The target was a type II toxin-antitoxin system PemK/MazF family toxin from Bacteroidota.

Target sequence: MASTIYKKWDIVLVDLNPTKGSEISKVRPCLVVSPNSVNTYMNTIVVVPFTSKPKGFPFRISTKHKGIAGELCFDHIKSIDKSRIVKTDGAIEKPLRTTINNLLFEFFNE

Starting nanobody, numbered sequentially along the chain: EVQLVESGGGVVQPGGSLRLSCAASGFLLRDDDNYWYRQAAGIERELIARIDEDGGTNYVDSVKGRFTISRDNSENTMYLQMNSLRAEDTGLYYCAKFVETPNQGYFLIWGQGTLVTVSS

Backbone model:
């Protein structure tokens, strides 16, 4: 929501499939990876979705969200409008942050 | 069977007020977050207000100060009081509820929507 401040390393729950007429829509946890200068001033932020069974791309980090194993899918990095954020759900643990930054650098650097 | 049913939409003059209701059956609204969304023609649904389990509220800037979300836990019903309505508030208003399943599935359950038209 516009009055909520989202920060790098926050885990946000996002409606990635905005459909009409659906009685139920799926929501996915995503990691905020955009810098706070973007997050503070822009209507959009950059996120990396979590998934329980991703396949087909090497830029993945195994991690846990609420004790459940999953992967951060850097191959699905995307910009989203803040209005798609349904709920916040903590932040990624500090020991993983350096690993994630290194992977972001590797993903965009040939 | 789980269901959300919105009511209270209608045609109103600019500057007027409406109160929307969202009645829930098959689950309790108070056990997680509840929301109001709106959708203007040709645009994606926009989240406009949120109320959490503890009654904490949050709003988008375009409605802050004019709209109030509330919940009556004994009636299992959520409300949106809309004041100082503007033409830009015209749209289909949906209530929604966040659900987390034991398998780490995250979902929104939606009502059918109620139409609000602000016109002179």
């Amino acid at each position: 929501m516009a009055s909520t401040i989202y920060k790098k390393w926050d885990i946000v729950l996002v409606d990635l499939n905005p459909t009409k007429g659906s009685e139920i829509s799926k929501v996915r946890p995503c990691l905020v990876v955009s810098p706070n200068s973007v997050n503070t001033y822009m209507n959009t932020i950059v996120v990396v979705p979590f998934t329980s069974k991703p396949k087909g791309f090497p830029f993945r980090i195994s991690t846990k969200h609420k004790g459940i194993a999953g992967e951060l899918c850097f191959d699905h990095i995307k910009s989203i409008d803040k209005s798609r954020i349904v709920k916040t759900d903590g932040a990624i643990e500090k020991p993983l942050r350096t690993t994630i930054n290194n992977l972001l650098f590797e993903f965009f650097n040939e | 069977e789980v269901q959300l049913v919105e009511s209270g939409g209608g045609v109103v003059q600019p500057g007027g007020s409406l109160r929307l209701s969202c009645a829930a059956s098959g689950f309790l609204l108070r056990d997680d977050d509840n929301y109001w969304y709106r959708q203007a023609a040709g645009i994606e649904r926009e989240l406009i207000a949120r109320i959490d389990e503890d009654g904490g509220t949050n709003y988008v800037d375009s409605v802050k100060g004019r709209f109030t979300i509330s919940r009556d836990n004994s009636e299992n019903t959520m409300y949106l009081q809309m004041n100082s309505l503007r033409a830009e508030d015209t749209g289909l208003y949906y209530c929604a509820k966040f659900v987390e399943t034991p398998n780490q599935g995250y979902f929104l359950i939606w009502g059918q929507g109620t139409l609000v038209t602000v016109s002179s």

All structures and effects described here were computed predictions for the binding interface, not measurements.

The first candidate changed binder Asp32 to Glu in CDR1, and Tyr106 to Leu, Phe107 to Val and Leu108 to Ile in CDR3. Predicted affinity was far lower. Asp32 had formed a salt bridge with target Lys87, while the CDR3 residues had lain along target Ile24 to Val27, combining hydrophobic packing with backbone hydrogen bonds. The mutant could not be placed reliably, and no single mutation could be blamed.

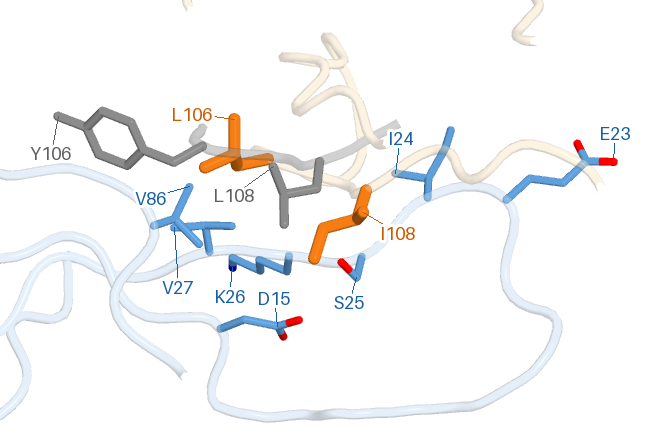
Tyr106 to Leu and Leu108 to Ile are overlaid on the earlier pose, with old side chains gray, new ones orange and target residues, including Ile24 and Val27, blue. Here and below, any dashes link polar atoms that lie close in one sampled model; the text counts only contacts that most of the models share.

Mutating binder Tyr106 to Gln and Leu108 to Arg was predicted to be very harmful. The tyrosine had rested against target Leu13, Val27, Pro29 and His65, and the leucine against target Val27 and Val86. No dependable complex emerged, plausibly because polar and charged side chains suited this largely hydrophobic patch poorly.

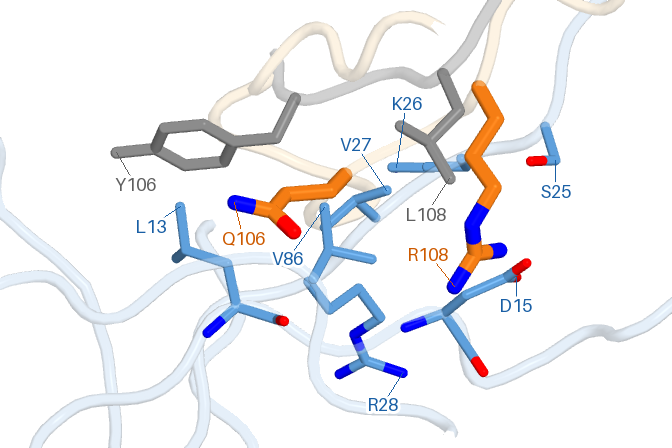
Tyr106 to Gln and Leu108 to Arg, overlaid near target Leu13, Val27 and Val86.

With binder Tyr35 to Met and Arg50 to Asn, the modelled interface deteriorated sharply, leaving the binding mode uncertain. Tyr35 in CDR1 had packed against target Val86 and hydrogen-bonded to its backbone, and Arg50 in CDR2 had touched target Met1. Methionine lacks the hydroxyl and asparagine the reach, so either loss could have mattered.

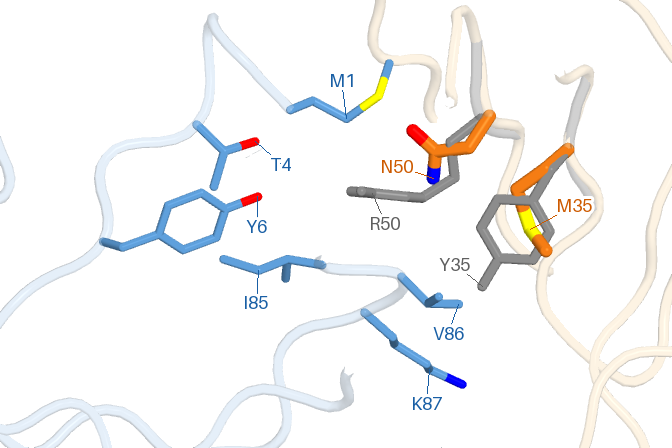
Tyr35 to Met and Arg50 to Asn, overlaid near target Met1 and Val86.

The next candidate paired binder Asp32 to Gly with Leu108 to Val, and its predicted affinity was much lower. Its position was unresolved, but glycine could not have kept the salt bridge to target Lys87, and the shorter valine may have fallen short of target Val27 and Val86.

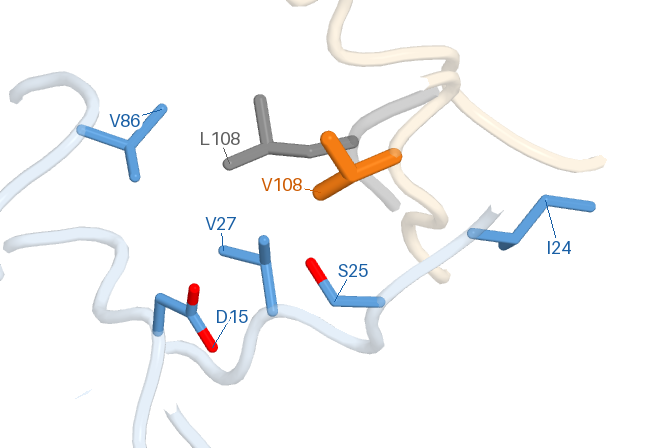
Leu108 to Val, overlaid near target Val27 and Val86.

Binder Asn58 to Asp with Gln104 to Gly was predicted to be strongly harmful. Asn58 in CDR2 had lain against target Met1 and hydrogen-bonded to target Ser3 and Thr4, whereas Gln104 had no stable contact. No reliable structure resulted, though replacing the neutral amide with a charge may have upset contacts with the target's N-terminus.

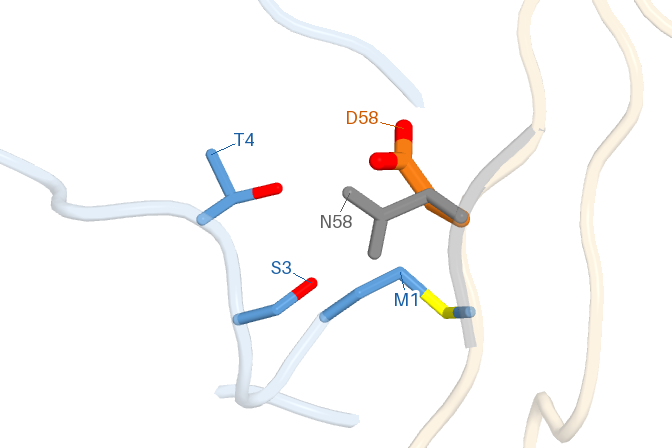
Asn58 to Asp, overlaid near target Met1, Ser3 and Thr4.

When binder Arg50 to Val was tried alone, the modelled interface deteriorated severely. This mutation was enough to leave the nanobody without a convincing placement. Arginine had packed against target Met1, and the failure of a small hydrophobic replacement suggested that its length or positive charge mattered.

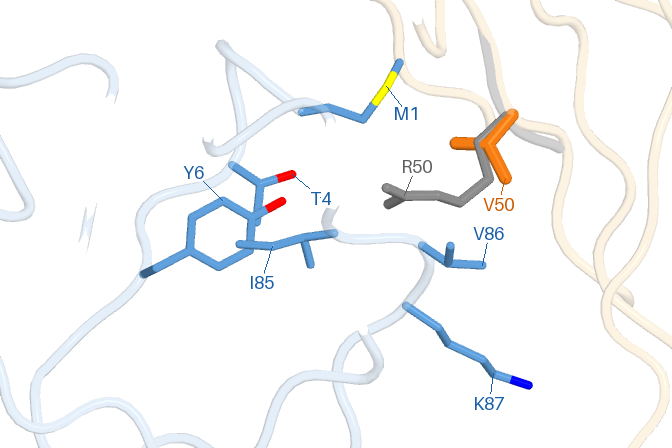
Arg50 to Val, overlaid near target Met1 and Val86.

Binder Arg30 to Ser with Asn103 to Gly was predicted to be helpful, giving a new best design so far. Neither position touched the target steadily, before or after. Elsewhere, the binder lost hydrogen bonds from Asn58 to target Ser3 and from Tyr106 to target His65, as well as the salt bridge from Glu100 to target Lys66. The contacts therefore did not explain the gain.

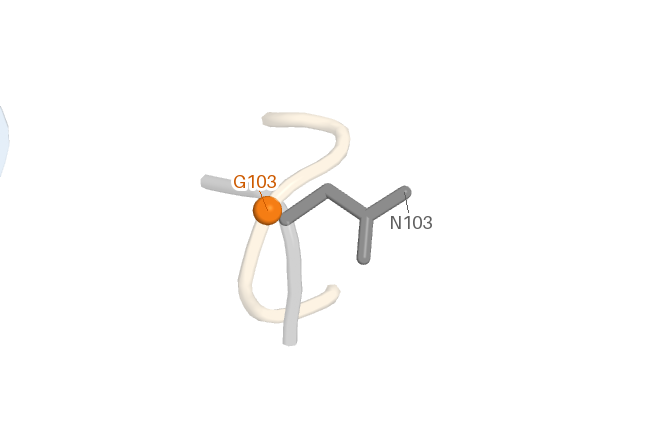
Asn103 to Gly, with no target residue close enough to draw.

On that background, binder Asn58 to Val and Gln104 to Gly gave far lower predicted affinity. Asn58 had still rested on target Met1, while Gln104 had only grazed target Lys26. The complex could not be modelled with confidence, and the pairing again left the individual effects unresolved.

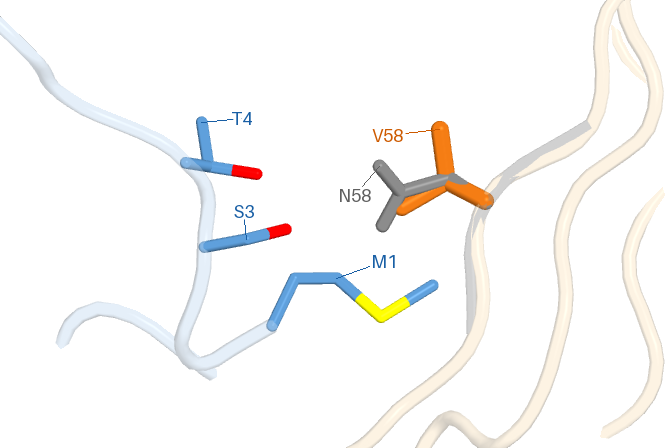
Asn58 to Val, overlaid near target Met1, Ser3 and Thr4.

Another candidate combined binder Asp54 to Arg, Phe98 to Leu, Gln104 to Gly and Gly105 to Glu. The modelled interface improved, and all four mutations were kept. Phe98 had packed against target Leu13, Val86 and Lys87, whereas leucine only brushed target Leu13, Val27 and Lys87. Gly104 lightly touched target Ile68, and Arg54 and Glu105 had no steady partner. Binder Glu100 regained its salt bridge to target Lys66, which may have contributed, though no mutation could be credited alone. The presence of Gly104 here pointed to the Asn58 mutations as the likelier cause of the earlier paired losses.

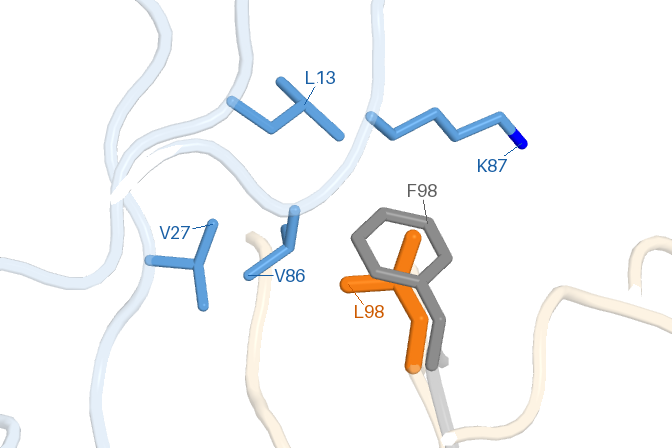
Phe98 to Leu, near target Leu13, Val27, Val86 and Lys87.

Introducing binder Asp33 to Lys, Arg50 to Asn, Leu98 to His and Ile109 to Leu was predicted to be very harmful, and produced no trustworthy complex. In the best design so far, Asp33 formed a salt bridge with target Lys87, and Arg50 hydrogen-bonded to the backbone of target Val86. Leu98 and Ile109 made only marginal contacts. Repulsion between lysines and the loss of arginine were both plausible causes.

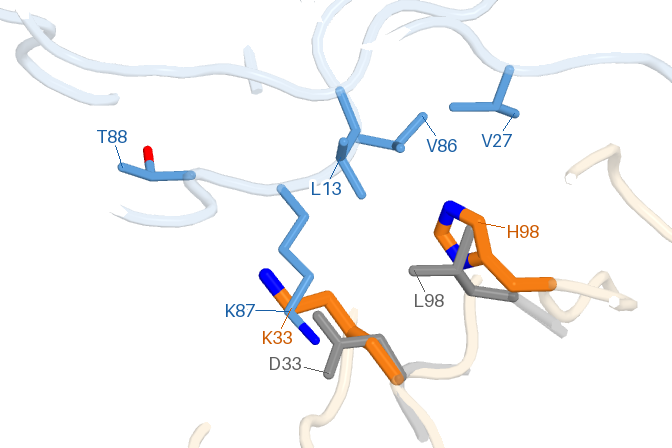
Leu98 to His and Asp33 to Lys, overlaid near target Leu13 and Lys87.

After binder Asp32 to Ser, Tyr35 to Phe, Arg50 to Tyr and Leu108 to Ile, predicted affinity was much lower. The new contacts were uncertain, but the mutations removed the charge facing target Lys87 and the groups that had hydrogen-bonded to the backbone of target Val86. Isoleucine, which branches closer to the backbone than leucine, may also have fitted target Val27 less well.

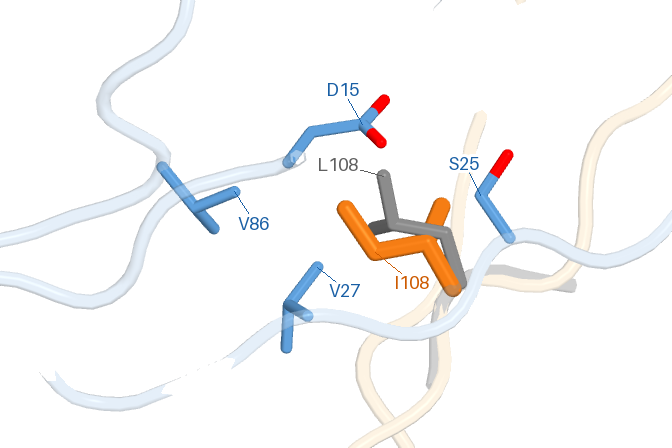
Leu108 to Ile, near target Asp15, Ser25, Val27 and Val86.

With binder Asn58 to Gly and Leu108 to Phe, the modelled interface deteriorated greatly. Glycine scarcely reached target Met1. Phenylalanine packed against target Val27 and Val86 but lacked leucine's backbone hydrogen bond with target Ser25. The binder also lost the Asp32 salt bridge and Asp33 packing with target Lys87, and the Tyr35 hydrogen bond to target Val86. The bulkier ring, the missing asparagine side chain or both may have shifted the nanobody.

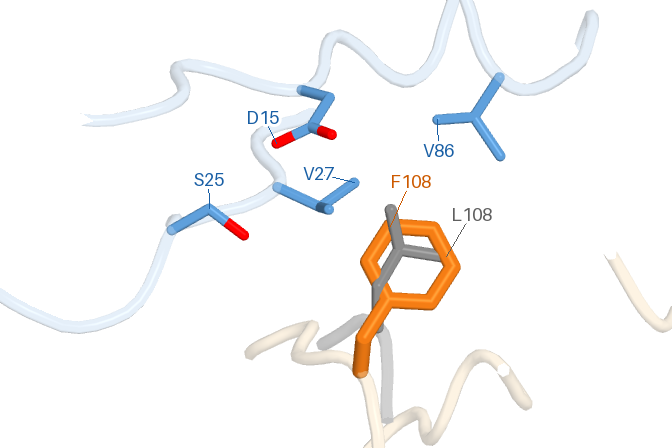
Leu108 to Phe, near target Ser25, Val27 and Val86.

Binder Arg50 to Glu, Tyr59 to Met, Tyr106 to Gln and Ile109 to Tyr were together predicted to be highly harmful. No clear binding mode remained. Tyr106 had covered target Leu13, Val27 and Pro29 while hydrogen-bonding to target His65 and Asp89, a dual role that glutamine probably could not fill. Reversing the charge at binder position 50 was another likely cost.

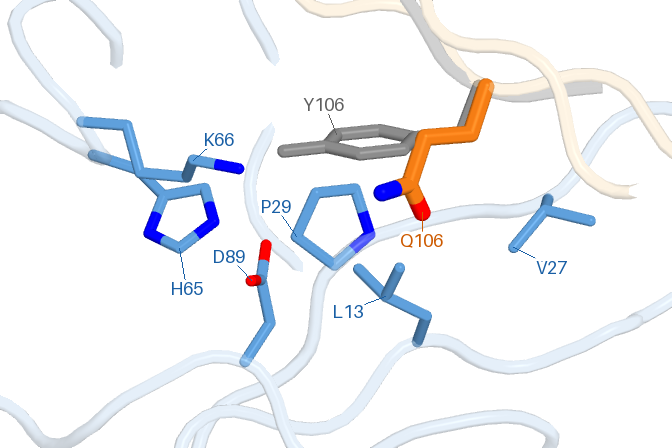
Tyr106 to Gln, overlaid near target Leu13, Pro29, His65 and Asp89.

For the candidate carrying binder Asp32 to Gln, Tyr35 to Trp, Tyr106 to Trp and Phe107 to Ile, predicted affinity was far lower, with no reliable placement. Tryptophan kept the aromatic character of each tyrosine but added bulk and lacked the hydroxyl. Losing the charge opposite target Lys87, or the Phe107 ring against target Ile24 and Lys26, could also have contributed.

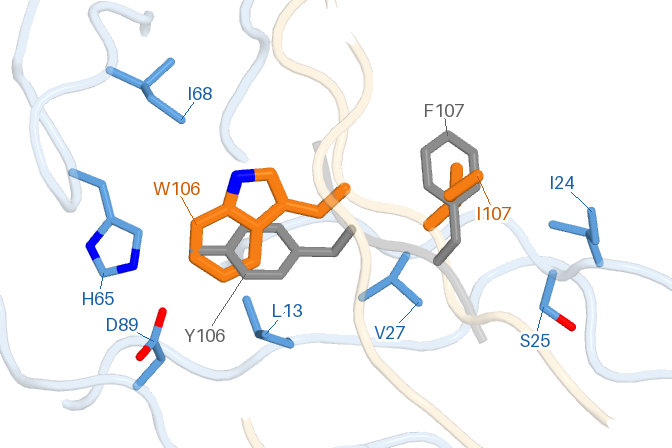
Tyr106 to Trp and Phe107 to Ile, near target Leu13, Ile24, Val27 and His65.

Changing binder Ser30 to Arg, Asn34 to Thr, Arg54 to Gly and Gly103 to Ser was predicted to be harmful. Position 103 skimmed target Ile68 before and after, and the others made no lasting contact, so the effect was probably indirect. Binder Glu44, Leu108 and Trp110 gained packing against target Pro18, Val86 and Ser25, respectively. This apparently did not offset losing the Asp32 salt bridge to target Lys87 and the Tyr35 hydrogen bond to target Val86.

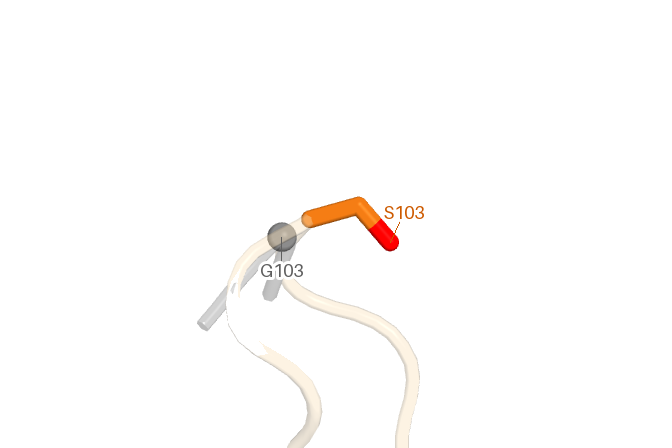
Gly103 to Ser, with no target residue close enough to draw.

With binder Glu53 to Pro alone, the modelled interface improved, and the mutation was kept. Neither residue at this CDR2 position contacted the target steadily. In the binder's framework, Arg45 gained a hydrogen bond to the backbone of target Gly21, and Tyr94 packed against the same glycine. Binder Trp110 moved its packing from target Glu23 and Ile24 to Ser22 and lost its backbone pairing with Glu23. Proline may have stiffened CDR2, but the contacts did not show how that would cause these distant changes.

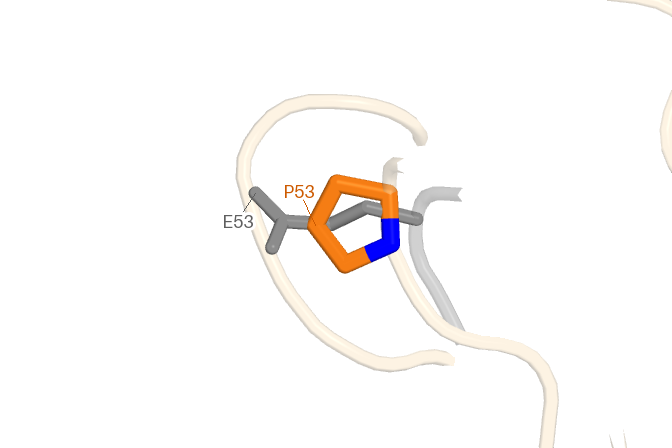
Glu53 to Pro, with no target residue close enough to draw.

This candidate was the best overall, with a confidently modelled interface and far higher predicted affinity than the starting nanobody. It carried Arg30 to Ser, Glu53 to Pro, Asp54 to Arg, Phe98 to Leu, Asn103 to Gly, Gln104 to Gly and Gly105 to Glu.

Final sequence: EVQLVESGGGVVQPGGSLRLSCAASGFLLSDDDNYWYRQAAGIERELIARIDPRGGTNYVDSVKGRFTISRDNSENTMYLQMNSLRAEDTGLYYCAKLVETPGGEYFLIWGQGTLVTVSS

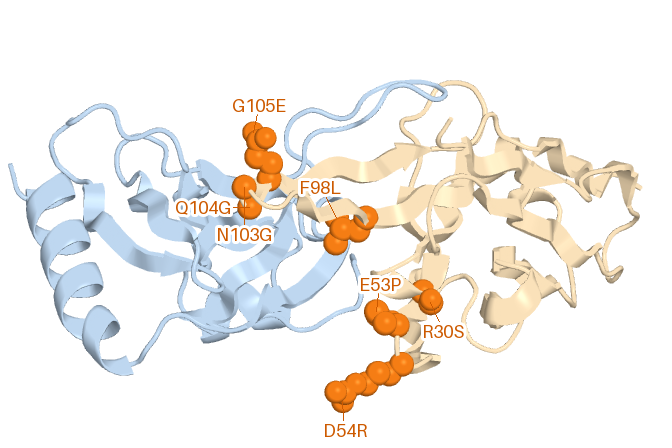
The final complex, with the target pale blue, the binder pale orange and mutated side chains as orange spheres.

Overall, the predictions favored a binder whose CDR3 paired its backbone with target Ser25 and Val27. They favored tyrosine at 106 over target Leu13, Val27 and Pro29, phenylalanine at 107 against target Ile24 and Lys26, and leucine at 108 on target Val27, with binder Trp110 and Arg45 holding the adjoining target loop. Around this core, the preferred design used Tyr35 to hydrogen-bond to target Val86 and Asn58 to pack against target Met1. Its acidic residues met basic ones on the target: Asp32 and Asp33 with Lys87, Glu44 with Arg84, Glu100 with Lys66, and Glu105 with Lys26.

The predictions disfavored replacing binder Arg50, although it had no steady contact in the final model. They also disfavored altering Asp32, Asp33 or Asn58, exchanging Tyr35 or Tyr106, and reshaping Phe107 or Leu108, even conservatively, though that evidence came only from combined mutations. The predicted gains came from keeping these residues and varying loop positions that mostly lay outside direct contact.